# Mutating a minibinder against Geothrix CheW

The binder covers a largely nonpolar surface of the chemotaxis protein CheW from Geothrix, where a proline-rich loop runs beside strands bearing leucine, valine and phenylalanine. Charged residues line the edge.

Target sequence (possibly a single domain): MPDQGILLLARAVSRDLLLAASDLVEVLPAGPIAPLPGPLPGIAGVILHQGEFLPVLDWAALPGETAPARPTVAMAILKRRLALPLEFLSGALEGGRENLKVEPPGADPWAPFMVCACVVEGPPLPLLDSDKLIDWLHQRRAGR

Starting binder, a helical protein of 75 residues: LREQVRRFVESMNDEMLEELLKQARAFVRRGGKAGGSRFAIFLEDMYGEELASRPMYLFAELAAEELERRRRARQ

Predicted structure:
Amino acid sequence: MPDQGILLLARAVSRDLLLAASDLVEVLPAGPIAPLPGPLPGIAGVILHQGEFLPVLDWAALPGETAPARPTVAMAILKRRLALPLEFLSGALEGGRENLKVEPPGADPWAPFMVCACVVEGPPLPLLDSDKLIDWLHQRRAGR
Amino acid sequence: LREQVRRFVESMNDEMLEELLKQARAFVRRGGKAGGSRFAIFLEDMYGEELASRPMYLFAELAAEELERRRRARQ
């Protein structure tokens, strides 16, 4: 298991996932998202944070996802200056790290931007790799 | 493009509009150069260098119009 520090349980597109707290700068209550004037693959719009506009991830554009986003309650701001809208964000899984079983991402459609799949209780949860996710988004935009 | 920018501006709250207008006017005052502006760099990434300046002039015009419209509506 790579050392990811504190892990946070989150939910997006009706799917539970894990985020490394070390990937985040801040978590905000959900606020208004201004849609972009033209389409940009993987980006839902922009928000204003501390005097800067930040792109907001469009979870529905990720592989394997087609469902509309459910109402967001939180906005997680990545160190790489991307905002992740979340349907749910739990507290830390501090004790859960010692109880985690780590599996490869496998055939998960999110595999290109996962660190691993983690089993806490029930089905494996994707642990997102924020750097790979952002690189994946950039590659999609660079292609067109 | 003008209609797309109008819809974008209309979707923003007043705080977002004021910041957009501030950044668009700074871009215009610098002779249409994006350097140092994260939003202008973001637009270059989205729309390419040759189109980045065109939306910024529209942002300045339409954001100012919308803020004035909202101000009048409060009176």

All structures here are computed, as is every judgment that binding rises, falls or holds; nothing is measured. Each mutant is made from the working design, the best so far, and compared with it.

## 1. F8N and M12F

In a word, the prediction for F8N with M12F is worse. Binder F8, on helix 1, covers target A34 through P37 and V46, while M12, in the following loop, meets target A34 and F53. The mutant cannot be placed reliably. Small, polar asparagine probably covers this patch poorly, though the rigid ring at 12 may also matter.

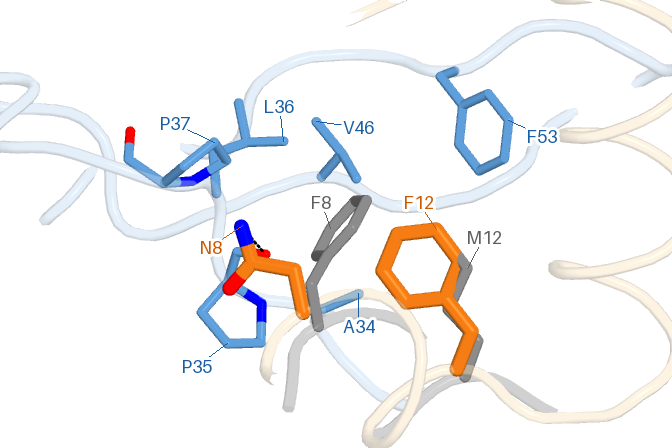
F8N and M12F beside target A34–P37, V46 and F53, with old side chains gray, new ones orange and target residues blue. Throughout, dashed lines are the polar contacts of just the one model drawn; a bond that most other predictions lack is treated as absent in the text.

## 2. M12Q, E15F and F39L

The call for M12Q, E15F and F39L: predicted binding is far down. Binder M12 and F39 (helix 3) both contact target F53, and E15 (helix 2) rests against target L48. No dependable pose emerges. A more polar residue at 12 may weaken the cover over F53, but the effects cannot be separated.

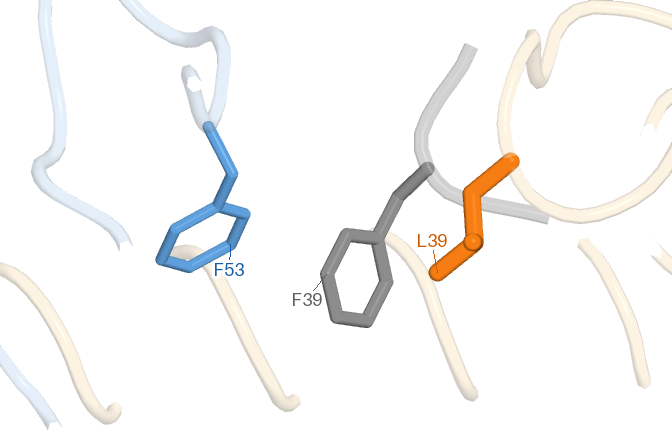
F39L, overlaid on the earlier pose, beside target F53.

## 3. M16Q and L20K

For M16Q and L20K, the computed direction of binding is sharply downward. On helix 2, binder M16 reaches target V46, I47, L48 and F53, and L20 also meets F53. The mutant's placement is uncertain. Burying an amide and a charge against these greasy strands is plausibly costly.

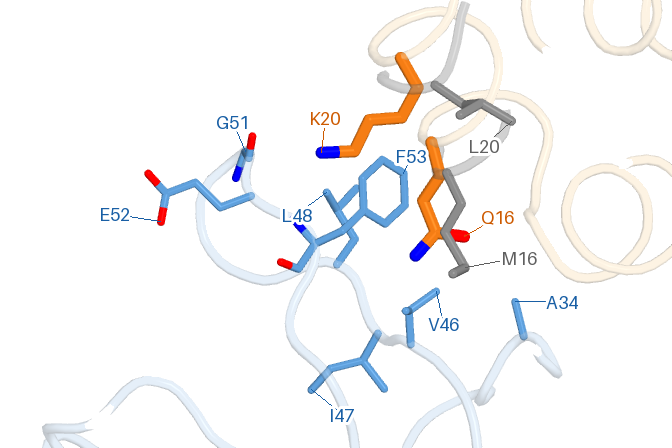
M16Q and L20K, overlaid on the earlier pose, near target V46–L48 and F53.

## 4. L20I, Q23A and R38Y

The binding outlook for L20I, Q23A and R38Y is likely very negative. Binder L20 touches target F53, Q23 hydrogen-bonds to the target G51 backbone, and R38 on helix 3 forms a salt bridge with target E52, close to the like-charged R81. The new contacts are unresolved, but alanine cannot make that hydrogen bond, nor tyrosine that salt bridge.

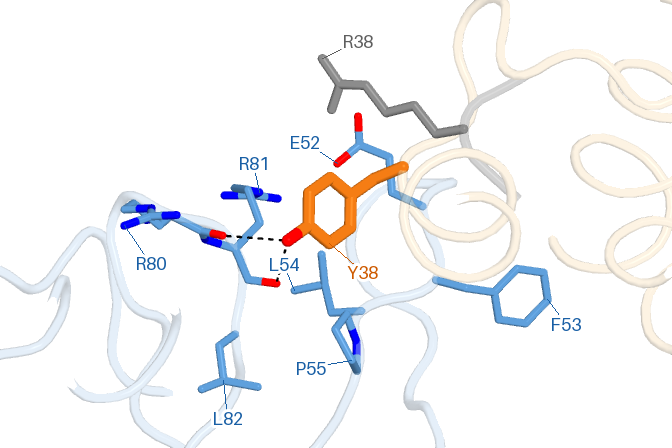
R38Y near target E52, F53 and R81.

## 5. E19L, L20V and M46N

Basically, E19L, L20V and M46N push predicted binding downward. Binder E19 lies along target L48, G51 and F53, with L20 alongside, while M46 on helix 3 meets target L36 and L40. The model settles on no clear arrangement. Shortening L20 and putting an amide against the leucines could each cost nonpolar contact.

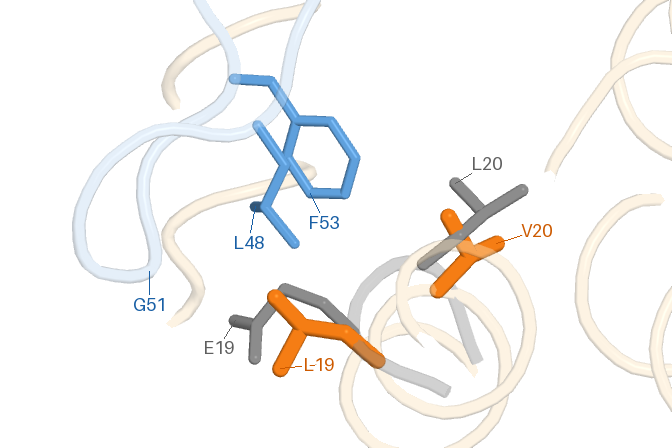
E19L and L20V beside target L48, G51 and F53.

## 6. E15L and F42W

E15L with F42W versus the working design: the predicted advantage goes to the working design. Binder E15 borders target L48, and F42 on helix 3 sits against target L36, V46 and P55. Both replacements look reasonable for nonpolar partners, and without a trustworthy pose the loss goes unexplained.

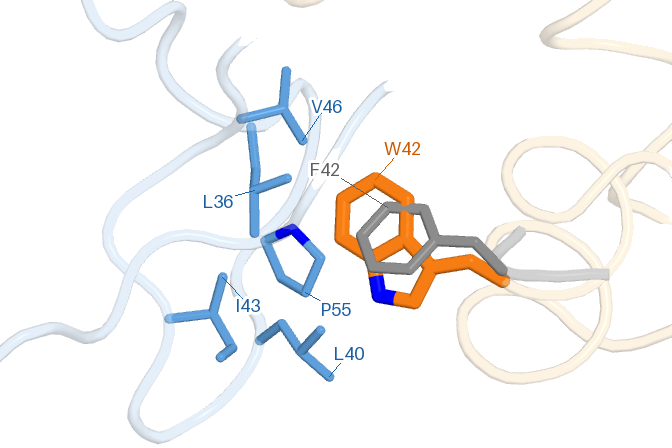
F42W among target L36, L40, V46 and P55.

## 7. Q4R and E49K

Summed up in a word, Q4R with E49K is predicted to be better. Binder R4 on helix 1 leans on target P37, as the glutamine did, and position 49 on helix 4 has no lasting target contact before or after. The binder becomes more positive, but the contacts do not explain the gain. Both mutations enter the working design.

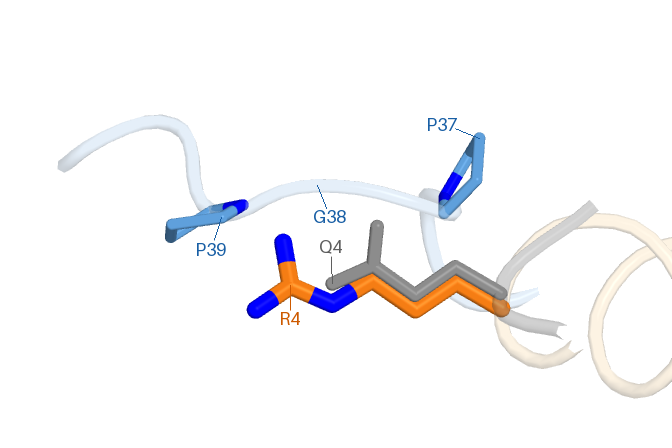
Q4R beside target P37, G38 and P39.

## 8. F8I and F39V

The computed call for F8I and F39V is that binding is down. Binder I8 keeps target P35 and P37 but gives up A34, L36 and V46, while V39 still reaches target F53. Binder L43 and Y47 pick up loop contacts, as E19 leaves target F53 and F59 leaves target P37. The lost reach at 8 suggests that isoleucine is too small.

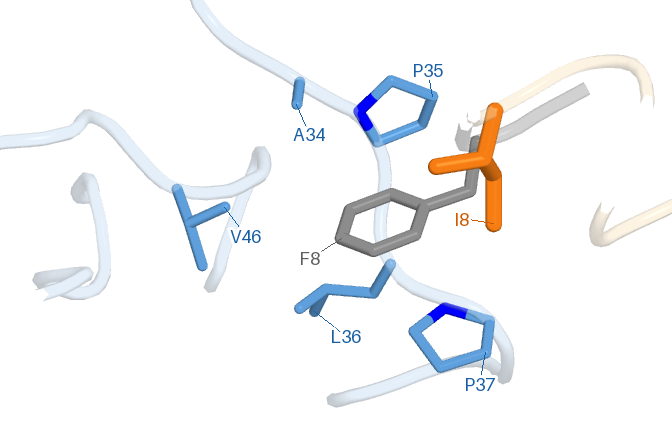
F8I against target A34–P37 and V46.

## 9. R4L and E15D

In summary, R4L and E15D send modelled binding steeply downward. Binder R4 touches target P37 and E15 touches target L48; the mutant's contacts cannot be read reliably. Aspartate brings its charge closer to the backbone and may offer L48 less nonpolar stem, but neither mutation is isolated.

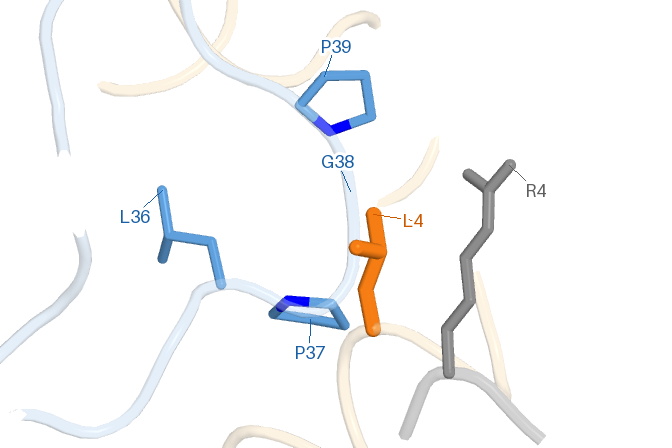
R4L, overlaid on the earlier pose, beside target L36–P39.

## 10. S11R and R38Y

For S11R and R38Y, the outlook for binding is likely strongly negative. Binder S11 on helix 1 only grazes target A34 and P35, and R38 pairs with target E52. The mutant has no well-defined position. R38Y now features in both this large loss and that of mutant 4, though crowding by the arginine at 11 could contribute here.

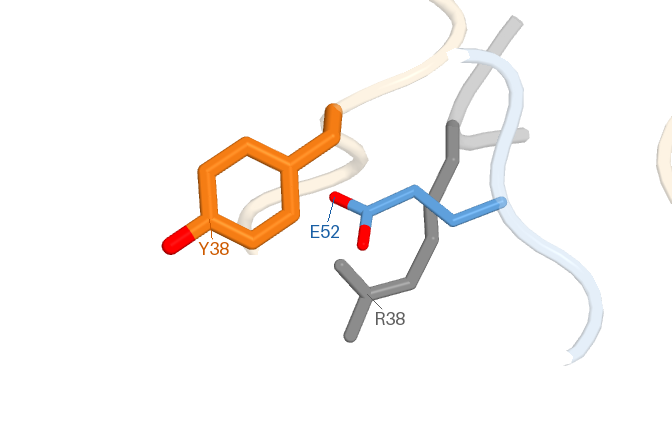
R38Y beside target E52.

## 11. R4A, F8I and N13R

Put simply, R4A, F8I and N13R drive expected binding far down. Binder R4 and F8 share target P37, while N13 in the loop brushes target P32. The resulting pose is unreliable. Trimming both helix 1 side chains probably leaves the target's proline-rich loop poorly covered.

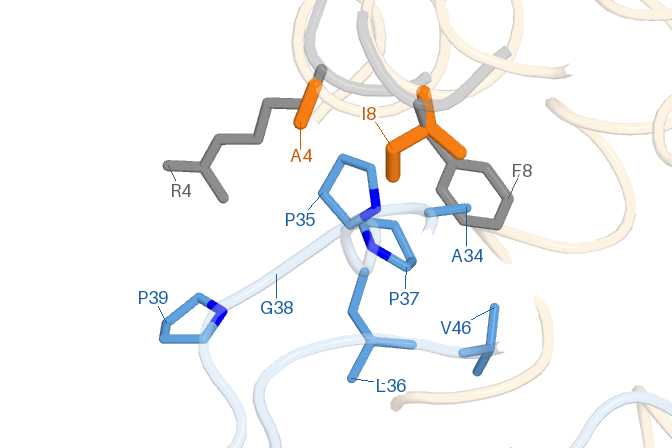
F8I and R4A along target A34–P39 and V46.

## 12. R4I, E19V and Y47L

R4I, E19V and Y47L against the working design: the working design has the predicted advantage. Binder I4 keeps target P37, and V19 keeps target L48 and F53. On helix 3, L47 trades tyrosine's hydrogen bond to the target G38 backbone for contact with target L36 and P37. Binder S11 gains target P35, but F8 loses A34 and F59 loses P37. The missing hydrogen bond is one plausible cause.

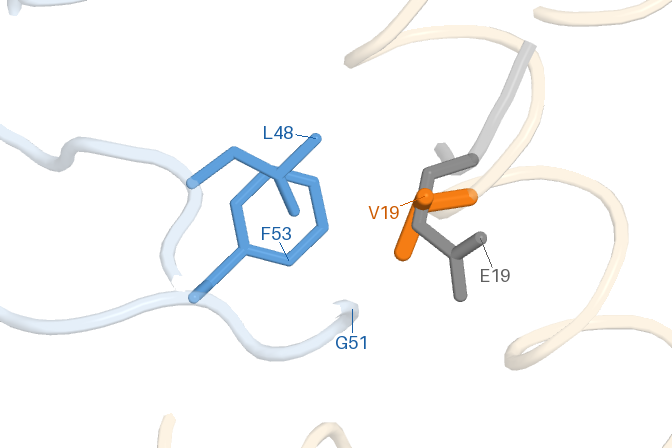
E19V beside target L48, G51 and F53.

## 13. M16W and R38H

The one-word prediction for M16W with R38H is worse. Binder W16 adds target A34 to methionine's partners, and H38 touches target E52 and R81 without the salt bridge. Binder E15 comes away from target L48, and M46 from target L36. The bulky indole may unsettle the fit, or the lost charge pair may be responsible.

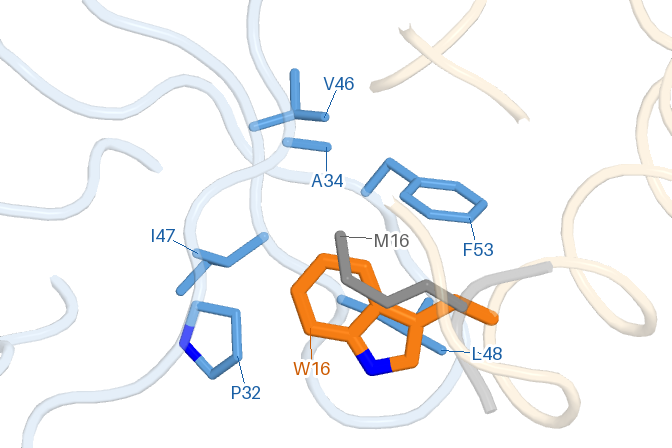
M16W among target A34, I47, L48 and F53.

## 14. F42W, D45T and P55W

The call for F42W, D45T and binder P55W: predicted binding is far up. Binder W42 keeps target L36 and P55 and exchanges V46 for L40. T45 on helix 3, like the aspartate, just skims target R141. On helix 4, the binder's proline had no stable target contact, whereas W55 reaches target P37 and G38.

Binder V5, Q23 and Y47 gain contacts with target P37, F53 and G38 respectively, while M46 loses target L36. Aromatic rings stack well against proline, so W55 is a plausible source of the gain, though it is not isolated. All three mutations are carried forward.

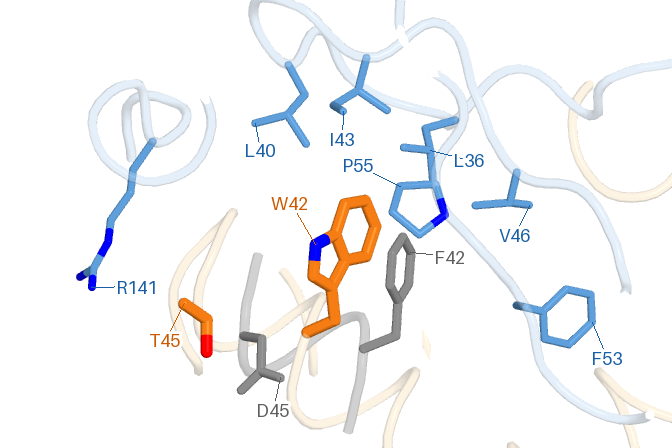
F42W and D45T near target L36, L40, P55 and R141.

## 15. W55Y and F59L

For W55Y and F59L, the modelled direction of binding is sharply downward. Binder Y55 holds target P37 but not G38, and L59 on helix 4 no longer reaches P37 as phenylalanine did. Binder V5 also loses target P37, and Q23 loses target F53. Thinner cover around that proline is a likely explanation.

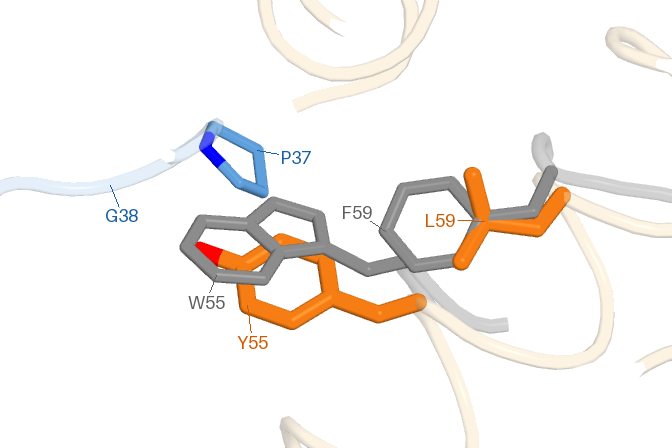
W55Y and F59L beside target P37 and G38.

## 16. F39S and W55F

The binding outlook for F39S and W55F is likely neutral. Binder S39 makes only glancing contact with target E52 and F53, and F55 retains target P37 without G38. Binder Q23 regains its hydrogen bond to target G51. Unless the changes offset each other, F39 is dispensable here and a smaller ring suffices at 55. That points toward F59L, or the tyrosine hydroxyl, as the trouble in mutant 15.

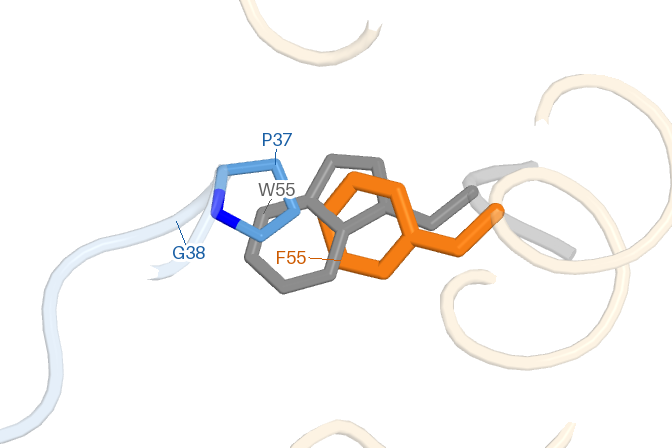
W55F beside target P37 and G38.

## 17. R4Q and W42F

Basically, R4Q and W42F leave predicted binding about where it is. Binder Q4 still meets target P37, and F42 keeps target L36, L40 and P55. Binder R38 gains contact with target R81, while V5 loses target P37. Undoing both earlier mutations at little cost suggests that neither is essential, and strengthens the case for the ring at 55. The working design stays.

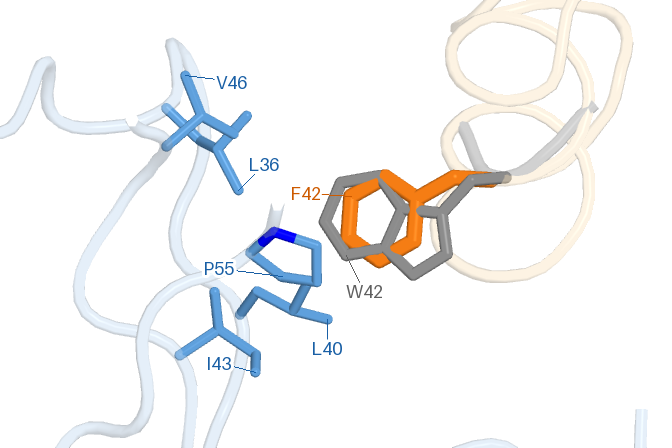
W42F among target L36, L40, V46 and P55.

## The resulting design

The best design is mutant 14, carrying Q4R, E49K, F42W, D45T and P55W. It is predicted to bind far better than the start, with a confidently modelled interface.

Final sequence: LRERVRRFVESMNDEMLEELLKQARAFVRRGGKAGGSRFAIWLETMYGKELASRWMYLFAELAAEELERRRRARQ

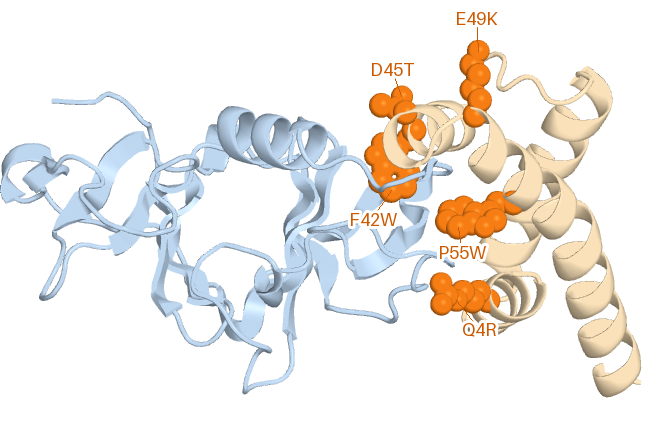
The final complex, with the target pale blue, the binder pale orange and side chains that differ from the start as orange spheres.

## What this target wants

The predictions favor aromatic cover of the target's proline-rich loop, especially P37: phenylalanine at binder positions 8 and 59, and tryptophan or phenylalanine at 55. They favor tyrosine at 47, hydrogen-bonded to the target G38 backbone, and either phenylalanine or tryptophan at 42, against target L36, L40 and P55.

Over the strands, they favor nonpolar side chains around target L48 and F53, supplied by binder M12, M16 and L20, with E15 and E19 alongside. Binder M46 covers target L40. Every mutant replacing binder R38 fares worse, although its salt bridge is absent from the final model. Position 39 appears more forgiving, and position 4 accepts arginine or glutamine.

The changes to avoid are smaller side chains at 8 or 59, polar ones at 12, 16, 20 or 46, and removal of the hydroxyl at 47. Because every mutant combines mutations, these preferences remain inferences.